Designing a nanobody against a pentapeptide repeat protein

A surface that mixes oily side chains with charged loops asks two things of a binder. It must cover aromatic rings and leucines closely enough to exclude water, and it must leave nearby carboxylates and backbone groups either solvated or paired with a hydrogen-bonding partner. That was the problem posed by this site on a pentapeptide repeat-containing protein from Chloroflexota, whose sequence here may be just one domain. All the structures and binding effects described below were computed, and none was measured.

The target sequence: MHETDLRGADLNRAFLFNAYLRKADMRGADLYRTNLSEVDLRGTDLRGVDLREADLDKADLDGVKYNERTRWPQGLVHYFTRALLED

The starting nanobody (VHH): QVQLQESGGGLVQAGGSLRLSCAASGSLSKSAAMGWYRQAPGKQRELVAVIWLDGTVYADSVKGRFTISRDNAKNTVYLQMDSLRPEDTAVYYCNALGLGWDNPEYWGQGTQVTVSS

Structure prediction before any mutation:
């Protein structure tokens, strides 16, 4: 099993529909507005990745690594932070 | 299309337990954020719990009593409700956020939970 090394890759607006990226190392990659629908991202390292406005419909994110520098689509951030603001 | 179906509601005595289930059908991503909201008569709908990836968030009023969990293989989210109180009486709604670019939000039809003193 070999994990693809995509660290720092510029995939801005790329079309990766249904791609197999399981356990890839994507740290620091630019995935802004990338089509990632139906992509297998299980176990992928997404630390520092820019996923703003990316399409993750039906993507599998089980076991991904992420950190505070990972930029998620805004709707998802709002959904989860809305929960944190409940007081 | 995505449909969310709740089950497990009912009438229970204070101090008792219930387990709610919500099965997603259709094209909802197994990695979608899912959660539970509730609405008591005359009150606004309020968050109960949300689960996404390895993270969970609970309303303060249910911390330590309720546990959210998810079975990705069945695309099903659960809410274990222990130490129930009369103020937990509400319609409980399953909720999910799709991961498409427009982040569509889905709601179940609700299941009634009634806790008698």
């Amino acid at each position: 099993m070999h994990e693809t090394d995509l660290r720092g890759a510029d995939l801005n607006r790329a079309f990766l529909f249904n791609a197999y990226l399981r356990k890839a190392d994507m740290r620091g990659a630019d995935l802004y507005r990338t089509n990632l629908s139906e992509v297998d991202l299980r176990g992928t390292d997404l630390r520092g990745v820019d996923l703003r406005e990316a399409d993750l419909d039906k993507a599998d994110l089980d076991g991904v690594k992420y950190n505070e520098r990972t930029r998620w689509p805004q709707g998802l951030v709002h959904y989860f932070t809305r929960a944190l603001l409940e007081d | 299309q995505v449909q969310l179906q709740e089950s497990g509601g009912g009438l229970v005595q204070a101090g008792g337990s219930l387990r709610l289930s919500c099965a997603a059908s259709g094209s909802l991503s197994k990695s979608a954020a899912m959660g539970w909201y509730r609405q008591a008569p005359g009150k606004q709908r309020e968050l109960v719990a949300v689960i996404w990836l390895d993270g969970t968030v609970y309303a303060d009023s249910v911390k330590g009593r309720f546990t959210i969990s998810r079975d990705n293989a069945k695309n099903t989210v659960y809410l274990q409700m222990d130490s129930l109180r009369p103020e937990d009486t509400a319609v409980y709604y399953c909720n999910a956020l799709g991961l498409g670019w427009d982040n569509p939000e889905y709601w179940g039809q609700g299941t009634q939970v009634t806790v008698s003193s």

Residues are numbered sequentially along each chain, with no antibody numbering scheme. In the starting model, the nanobody's CDR2 lay against the target's Y66, W72, L76 and F80. CDR1 hydrogen-bonded to the target backbone at A59 and L61, while CDR3 reached from target D55, L56 and D57 across to Y79. A script chose the substitutions, all in the nanobody, and each candidate was compared with the parent sequence, meaning the best design up to that point.

1. With D54F/V57I, the complex was predicted to be more loosely bound. In the parent sequence, CDR2 residue D54 hydrogen-bonded to target Y66, and V57 rested against target F80 and L84. Phenylalanine has no side-chain group to keep that bond, and isoleucine needs more room than valine. Either could have mattered, but the candidate had no reliable pose in which to check. The starting design remained the parent.

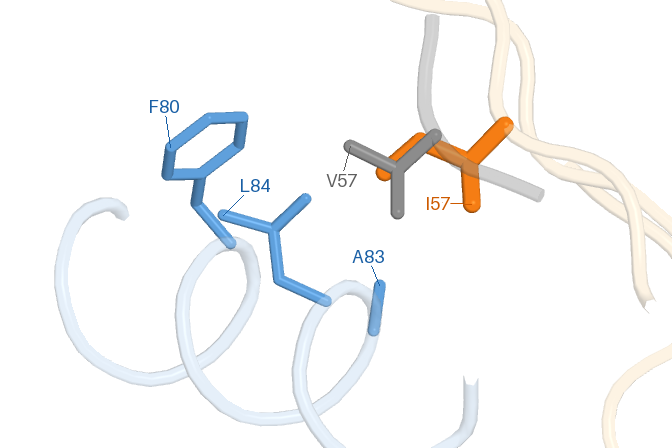
V57I beside target F80, A83 and L84, with the old side chain in gray, the new one in orange and target residues in blue. Throughout, dashed lines are the polar contacts of just the one model drawn; the description keeps to bonds found in a majority of the models.

2. Looking at A33L/D54W, the computed binding verdict was strongly unfavorable. A33 in CDR1 had set its methyl group against target Y79, where leucine may have been too bulky. Tryptophan meanwhile replaced the small hydrogen-bond acceptor facing target Y66 with a large ring system. The model could not place this candidate with confidence, so both explanations are inferences from the parent.

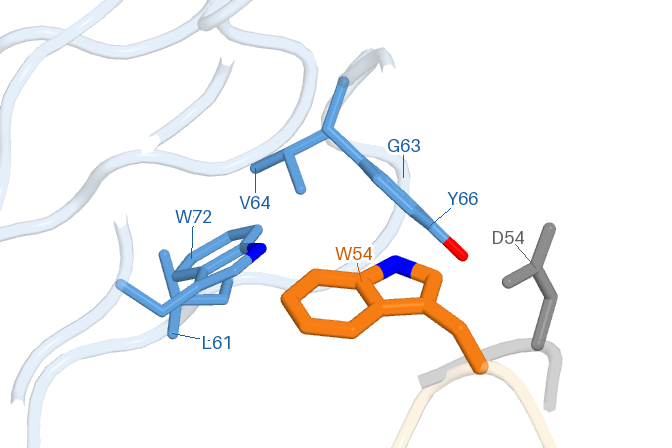
D54W with target L61, V64, Y66 and W72.

3. For A33Q/D54E, the predicted binding outlook was very negative. Glutamine put a longer, polar side chain where the nanobody's alanine had met target Y79. Glutamate kept the charge of D54, the partner of target Y66, while extending its reach by one carbon. It was the more conservative change, but with no dependable pose the two effects could not be separated.

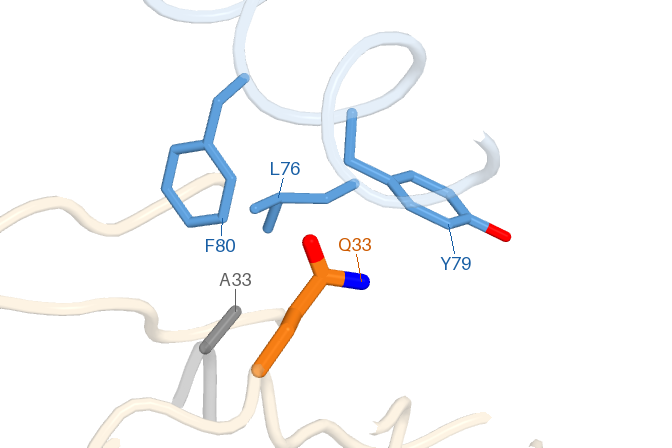
A33Q among target L76, Y79 and F80.

4. With S31E/N95F, the modelled complex seemed far more loosely bound. S31 in CDR1 had touched target L61 and hydrogen-bonded to its backbone, and N95 in CDR3 had done both with target Y79. Glutamate cannot normally donate a hydrogen bond as serine does, and it brought negative charge toward an acidic loop. Phenylalanine gave up the asparagine amide altogether. Both polar contacts were therefore at risk, although no trustworthy pose emerged to confirm their loss.

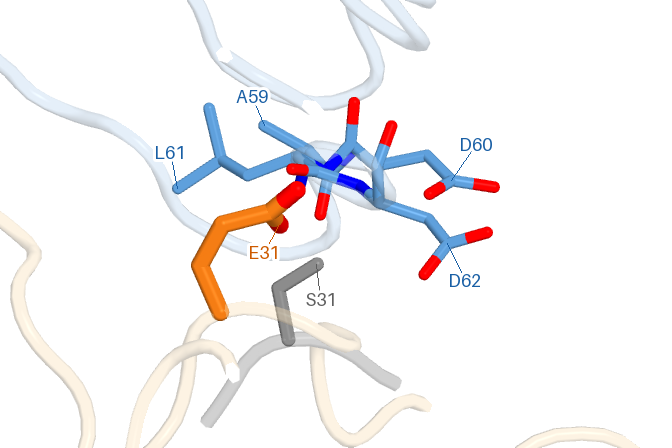
S31E near target A59, D60, L61 and D62, with the variant overlaid on the earlier design's pose.

5. Looking at N103K, the predicted verdict on binding was strongly unfavorable. This CDR3 asparagine had lain against target G75 and hydrogen-bonded to its backbone. Lysine might seem a natural choice for a target rich in aspartate, but a long, charged side chain may fit poorly where a short amide sits close to the main chain. The candidate's placement was uncertain, though here a single substitution was responsible.

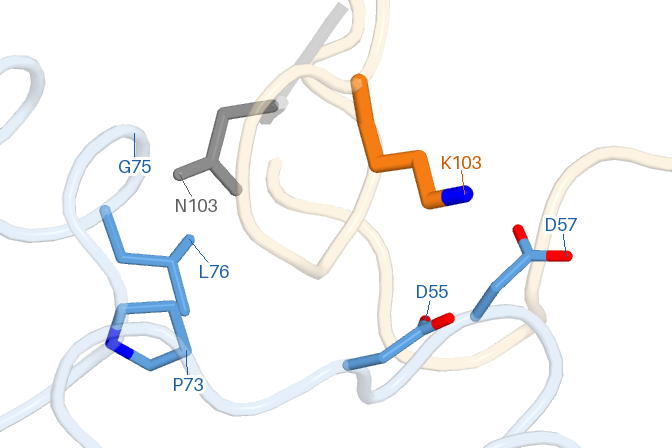
N103K with target D55, D57, G75 and L76.

6. The computed binding outlook for W52V/G100K was very poor. W52 in CDR2 had packed against target W72, L76 and F80, a hydrophobic cluster that valine is probably too short to fill. G100 in CDR3 had only grazed target D55, L56 and D57. Any attraction between lysine and those aspartates was not enough to give the pair of substitutions a convincing pose.

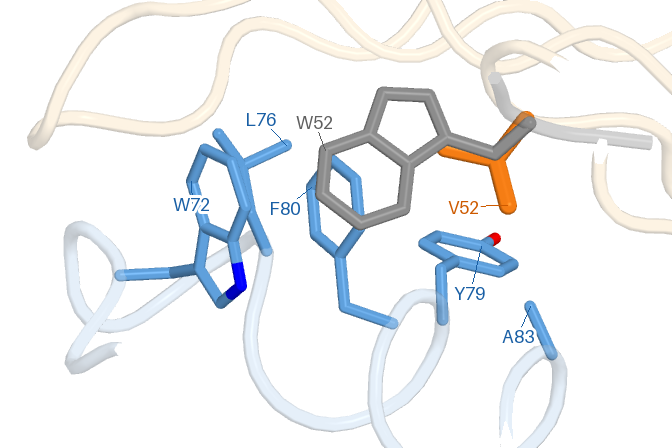
W52V facing target W72, L76, Y79 and F80.

7. With L53G/T56G, the complex was expected to be much more loosely bound. L53 had covered target L61, Y66 and W72, whereas T56 had scarcely reached target F80. Removing the leucine side chain looks the likelier cost, and the added glycines may also have made CDR2 too flexible. Neither substitution was tried alone, and the model settled on no clear arrangement.

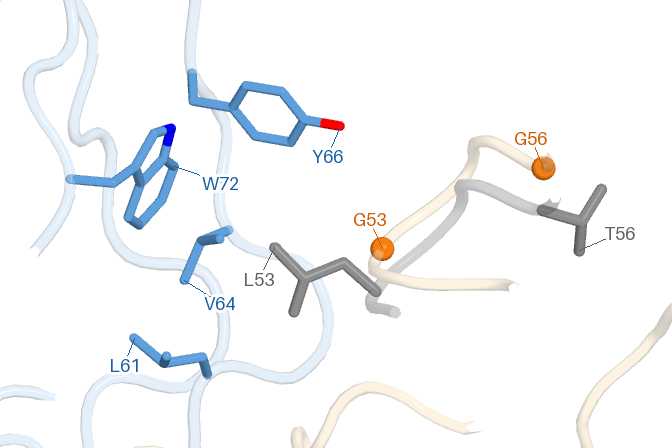
L53G/T56G, shown with target L61, V64, Y66 and W72.

8. Looking at G100P, the modelled binding verdict was heavily unfavorable. The glycine itself made little contact, but its neighbor L99 formed backbone hydrogen bonds with target L56 and D57. Proline restricts backbone angles and has no amide hydrogen, so it may have disrupted the CDR3 shape needed for that pairing. The candidate could not be docked reliably enough to tell.

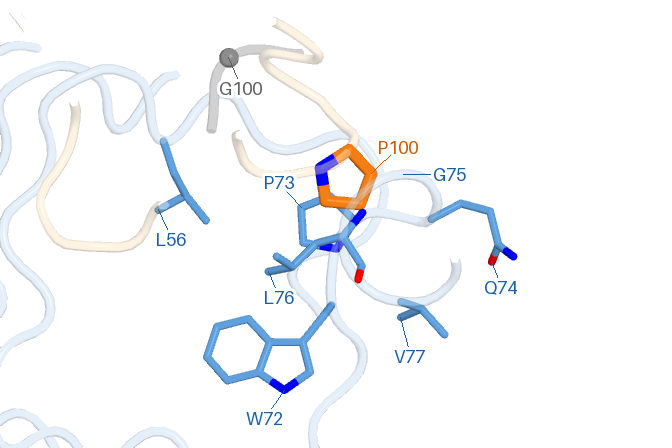
G100P near target L56, W72, G75 and L76, with the variant superimposed on the earlier design's pose.

9. For S31A/D54L, the predicted outlook for binding was strongly negative. Alanine removed the hydroxyl of a residue that had bonded to the backbone of target L61, and leucine removed the carboxylate facing target Y66. The changes in size were modest, which suggests that polarity mattered at one or both positions. Again there was no credible pose to inspect.

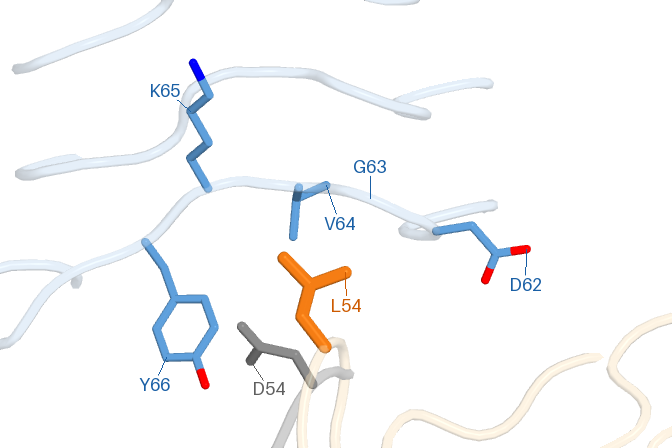
D54L beside target D62, V64, K65 and Y66.

10. With S29R/G35N, the computed complex seemed far more loosely bound. In CDR1, S29 had hydrogen-bonded to the backbone of target A59, and G35 had been at the fringe of target Y79. Both substitutions added bulk, and arginine also brought a positive charge near target K58. Crowding or repulsion is plausible, but the pose was too uncertain to show either. The parent sequence was still the starting design.

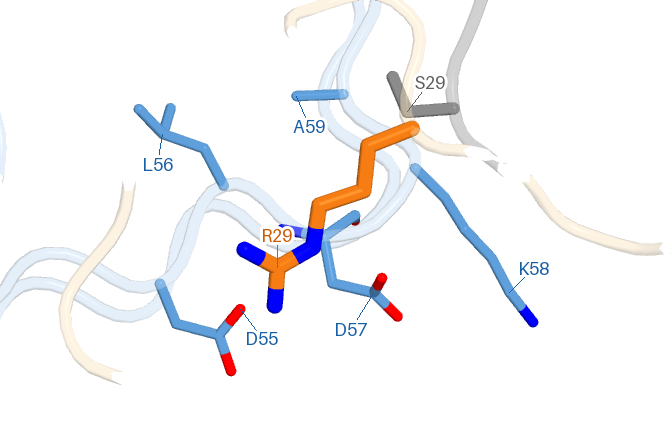
S29R alongside target D57, K58 and A59, with the variant placed on the earlier design's pose.

11. Looking at G55M, the predicted binding verdict was favorable. This CDR2 glycine had hardly touched target F80, while methionine packed against both F80 and Y66 of the target. Its flexible, nonpolar side chain suits the space between aromatic rings, and it probably covered surface that glycine had left open. The hydrogen bond from nanobody N103 to the target G75 backbone disappeared, evidently a tolerable loss. G55M was carried into the parent sequence.

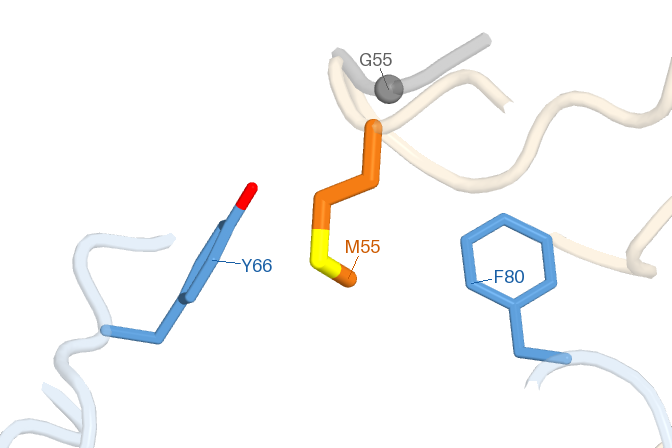
G55M with target Y66 and F80.

12. The modelled binding outlook for W52F/G100A was positive. F52 kept the tryptophan's contacts with target W72, L76 and F80 and added target L61. A100 rested against target D57, which glycine had only brushed. Elsewhere, nanobody M55 gained contact with target W72, and V57 lost contact with target A83. The smaller ring may have let CDR2 settle more closely, although the alanine could equally have contributed. Both substitutions joined G55M in the parent.

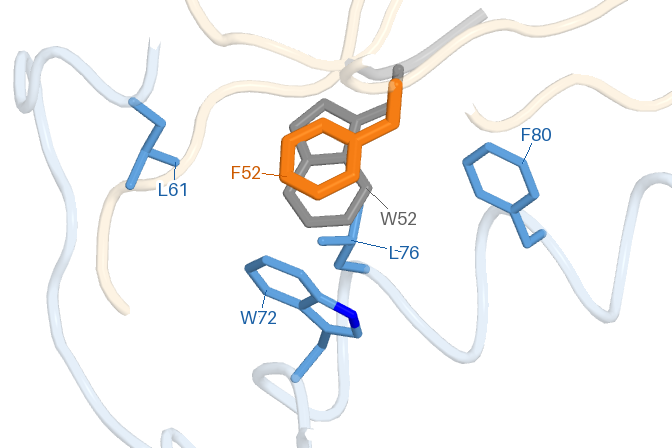
W52F within target L61, W72, L76 and F80.

13. With A33M/F52M, the complex was predicted to be much more loosely bound, and its geometry was left unresolved. Methionine replaced both the small side chain against target Y79 and the ring against target L61, W72, L76 and F80. Every enlargement of A33 had now fared badly, as had both nonaromatic replacements at nanobody position 52. Each came with a second substitution, however, so these preferences were only suggestive.

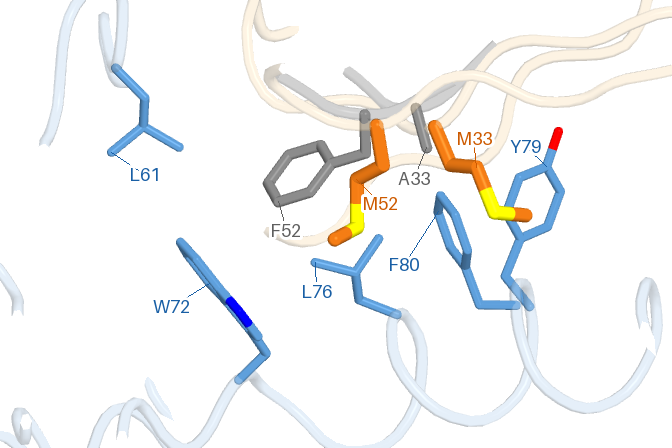
A33M/F52M near target L61, W72, L76, Y79 and F80, with the variant laid over the earlier design's pose.

14. Looking at G35T, the computed verdict on binding was strongly unfavorable. G35 made only glancing contact with target Y79, yet replacing it left no well-defined pose. The contacts do not explain so large an effect. There may simply have been no room for a side chain, either against the tyrosine or within the nanobody, which would also fit the result for S29R/G35N.

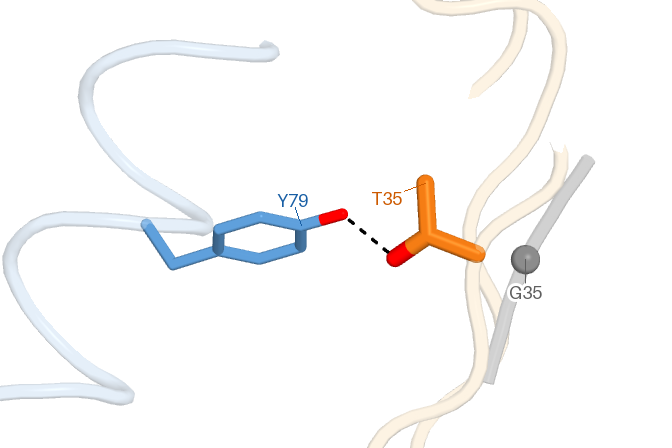
G35T next to target Y79.

15. For S29G/D54E, the predicted binding outlook was positive. In the current parent, S29 only skimmed target K58 and A59, and D54 had little remaining contact with target Y66. G29 stayed marginal, but E54 hydrogen-bonded to Y66 through both its side chain and its backbone. The extra reach of glutamate is a plausible cause, though the glycine's share is unknown. D54E had also appeared in candidate 3, so that poor result may have reflected A33Q or the earlier background. Both substitutions were carried forward.

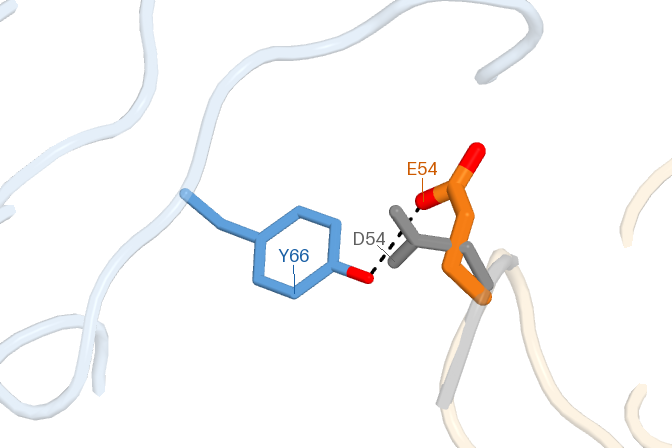
D54E facing target Y66.

16. With F52W/M55S, the modelled complex seemed more loosely bound. Tryptophan lost the contact with target L61. Serine hydrogen-bonded to target Y66 and still touched F80, but gave up methionine's packing on Y66 and W72. Nanobody L53 also lost contact with target V64 and W72, and E54 lost its backbone bond to Y66. New hydrogen bonds, including one from nanobody S31 to the target A59 backbone, apparently did not make up for the looser packing. The parent was retained.

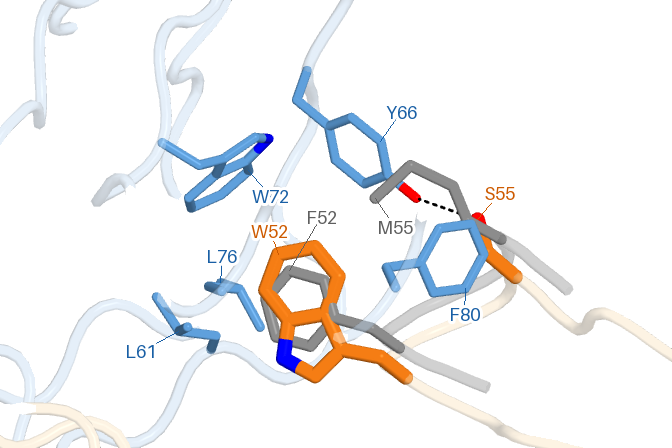
F52W/M55S with target L61, Y66, W72, L76 and F80.

17. Looking at F52W/M55G, the predicted binding verdict was strongly unfavorable. W52 again missed target L61, and G55 barely reached target Y66 and F80. Nanobody L53 lost target V64, and the E54 backbone bond to Y66 went too. This candidate differed from the previous one only at nanobody position 55, so its larger drop suggests that serine's modest contacts were worth more than having no side chain.

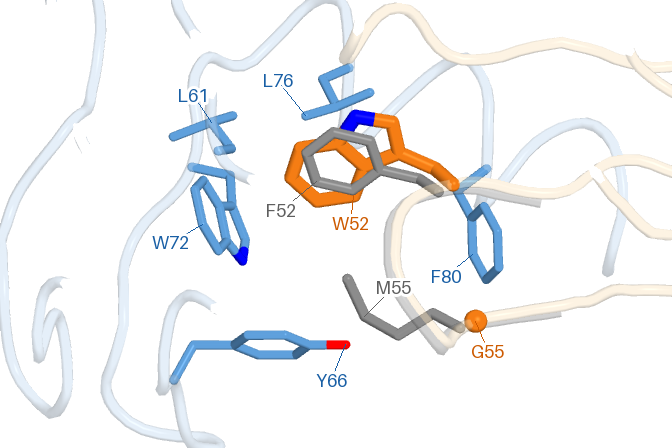
F52W/M55G against target L61, Y66, W72, L76 and F80.

18. The computed binding outlook for A100F/E105M was very negative. F100 touched target D57 just as alanine had, gaining no new partner for its ring. E105 in CDR3 had by now formed a salt bridge with target R82, which methionine exchanged for packing on target Y79. The hydrogen bond from framework Y37 to target R82 was also lost, as was the contact between nanobody W101 and target D55. Leaving the arginine without these partners and placing a ring beside an aspartate could both have been costly, and neither substitution was kept.

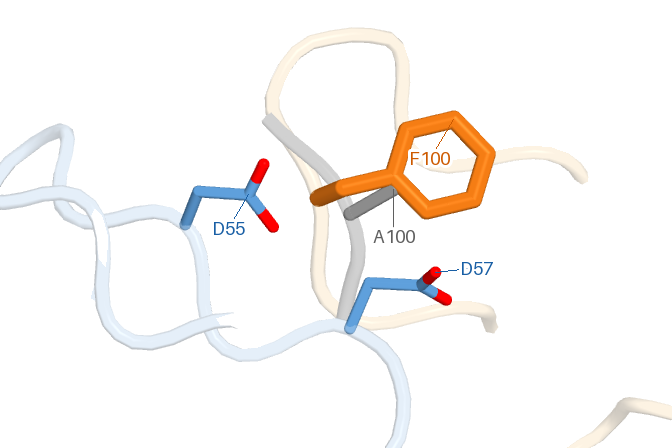
A100F beside target D55 and D57.

The best design overall was candidate 15, which carried S29G/W52F/D54E/G55M/G100A. It was predicted to bind far better than the starting nanobody, with moderate confidence in the modelled interface.

Its sequence: QVQLQESGGGLVQAGGSLRLSCAASGSLGKSAAMGWYRQAPGKQRELVAVIFLEMTVYADSVKGRFTISRDNAKNTVYLQMDSLRPEDTAVYYCNALGLAWDNPEYWGQGTQVTVSS

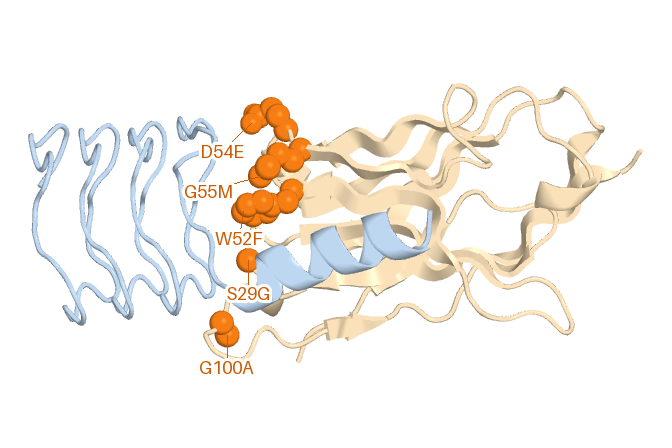
The whole final complex, with the target in pale blue, the nanobody in pale orange and side chains that differ from the start as orange spheres.

For this target, the predictions favor a closely fitted hydrophobic CDR2. Nanobody F52 sat among target L61, W72, L76 and F80, with L53 and M55 covering Y66 and W72, and V50 and V57 adding contact with F80. Position 52 appears to suit an aromatic ring, and position 55, with the most direct evidence, a long, flexible, nonpolar side chain.

Around that core, the models favor well-placed polar groups on the nanobody: S31 at the target L61 backbone, E54 at target Y66, N95 at target Y79, and E105 with Y37 at target R82. In CDR3, they favor keeping the L99 backbone paired with target L56 and D57, alanine at position 100 and asparagine at 103. The clearest substitutions to avoid are G35T, G100P and N103K, each of which sharply weakened predicted binding on its own. Paired substitutions argue more tentatively against enlarging A33, shrinking L53, or trading the polar contacts for hydrophobic side chains.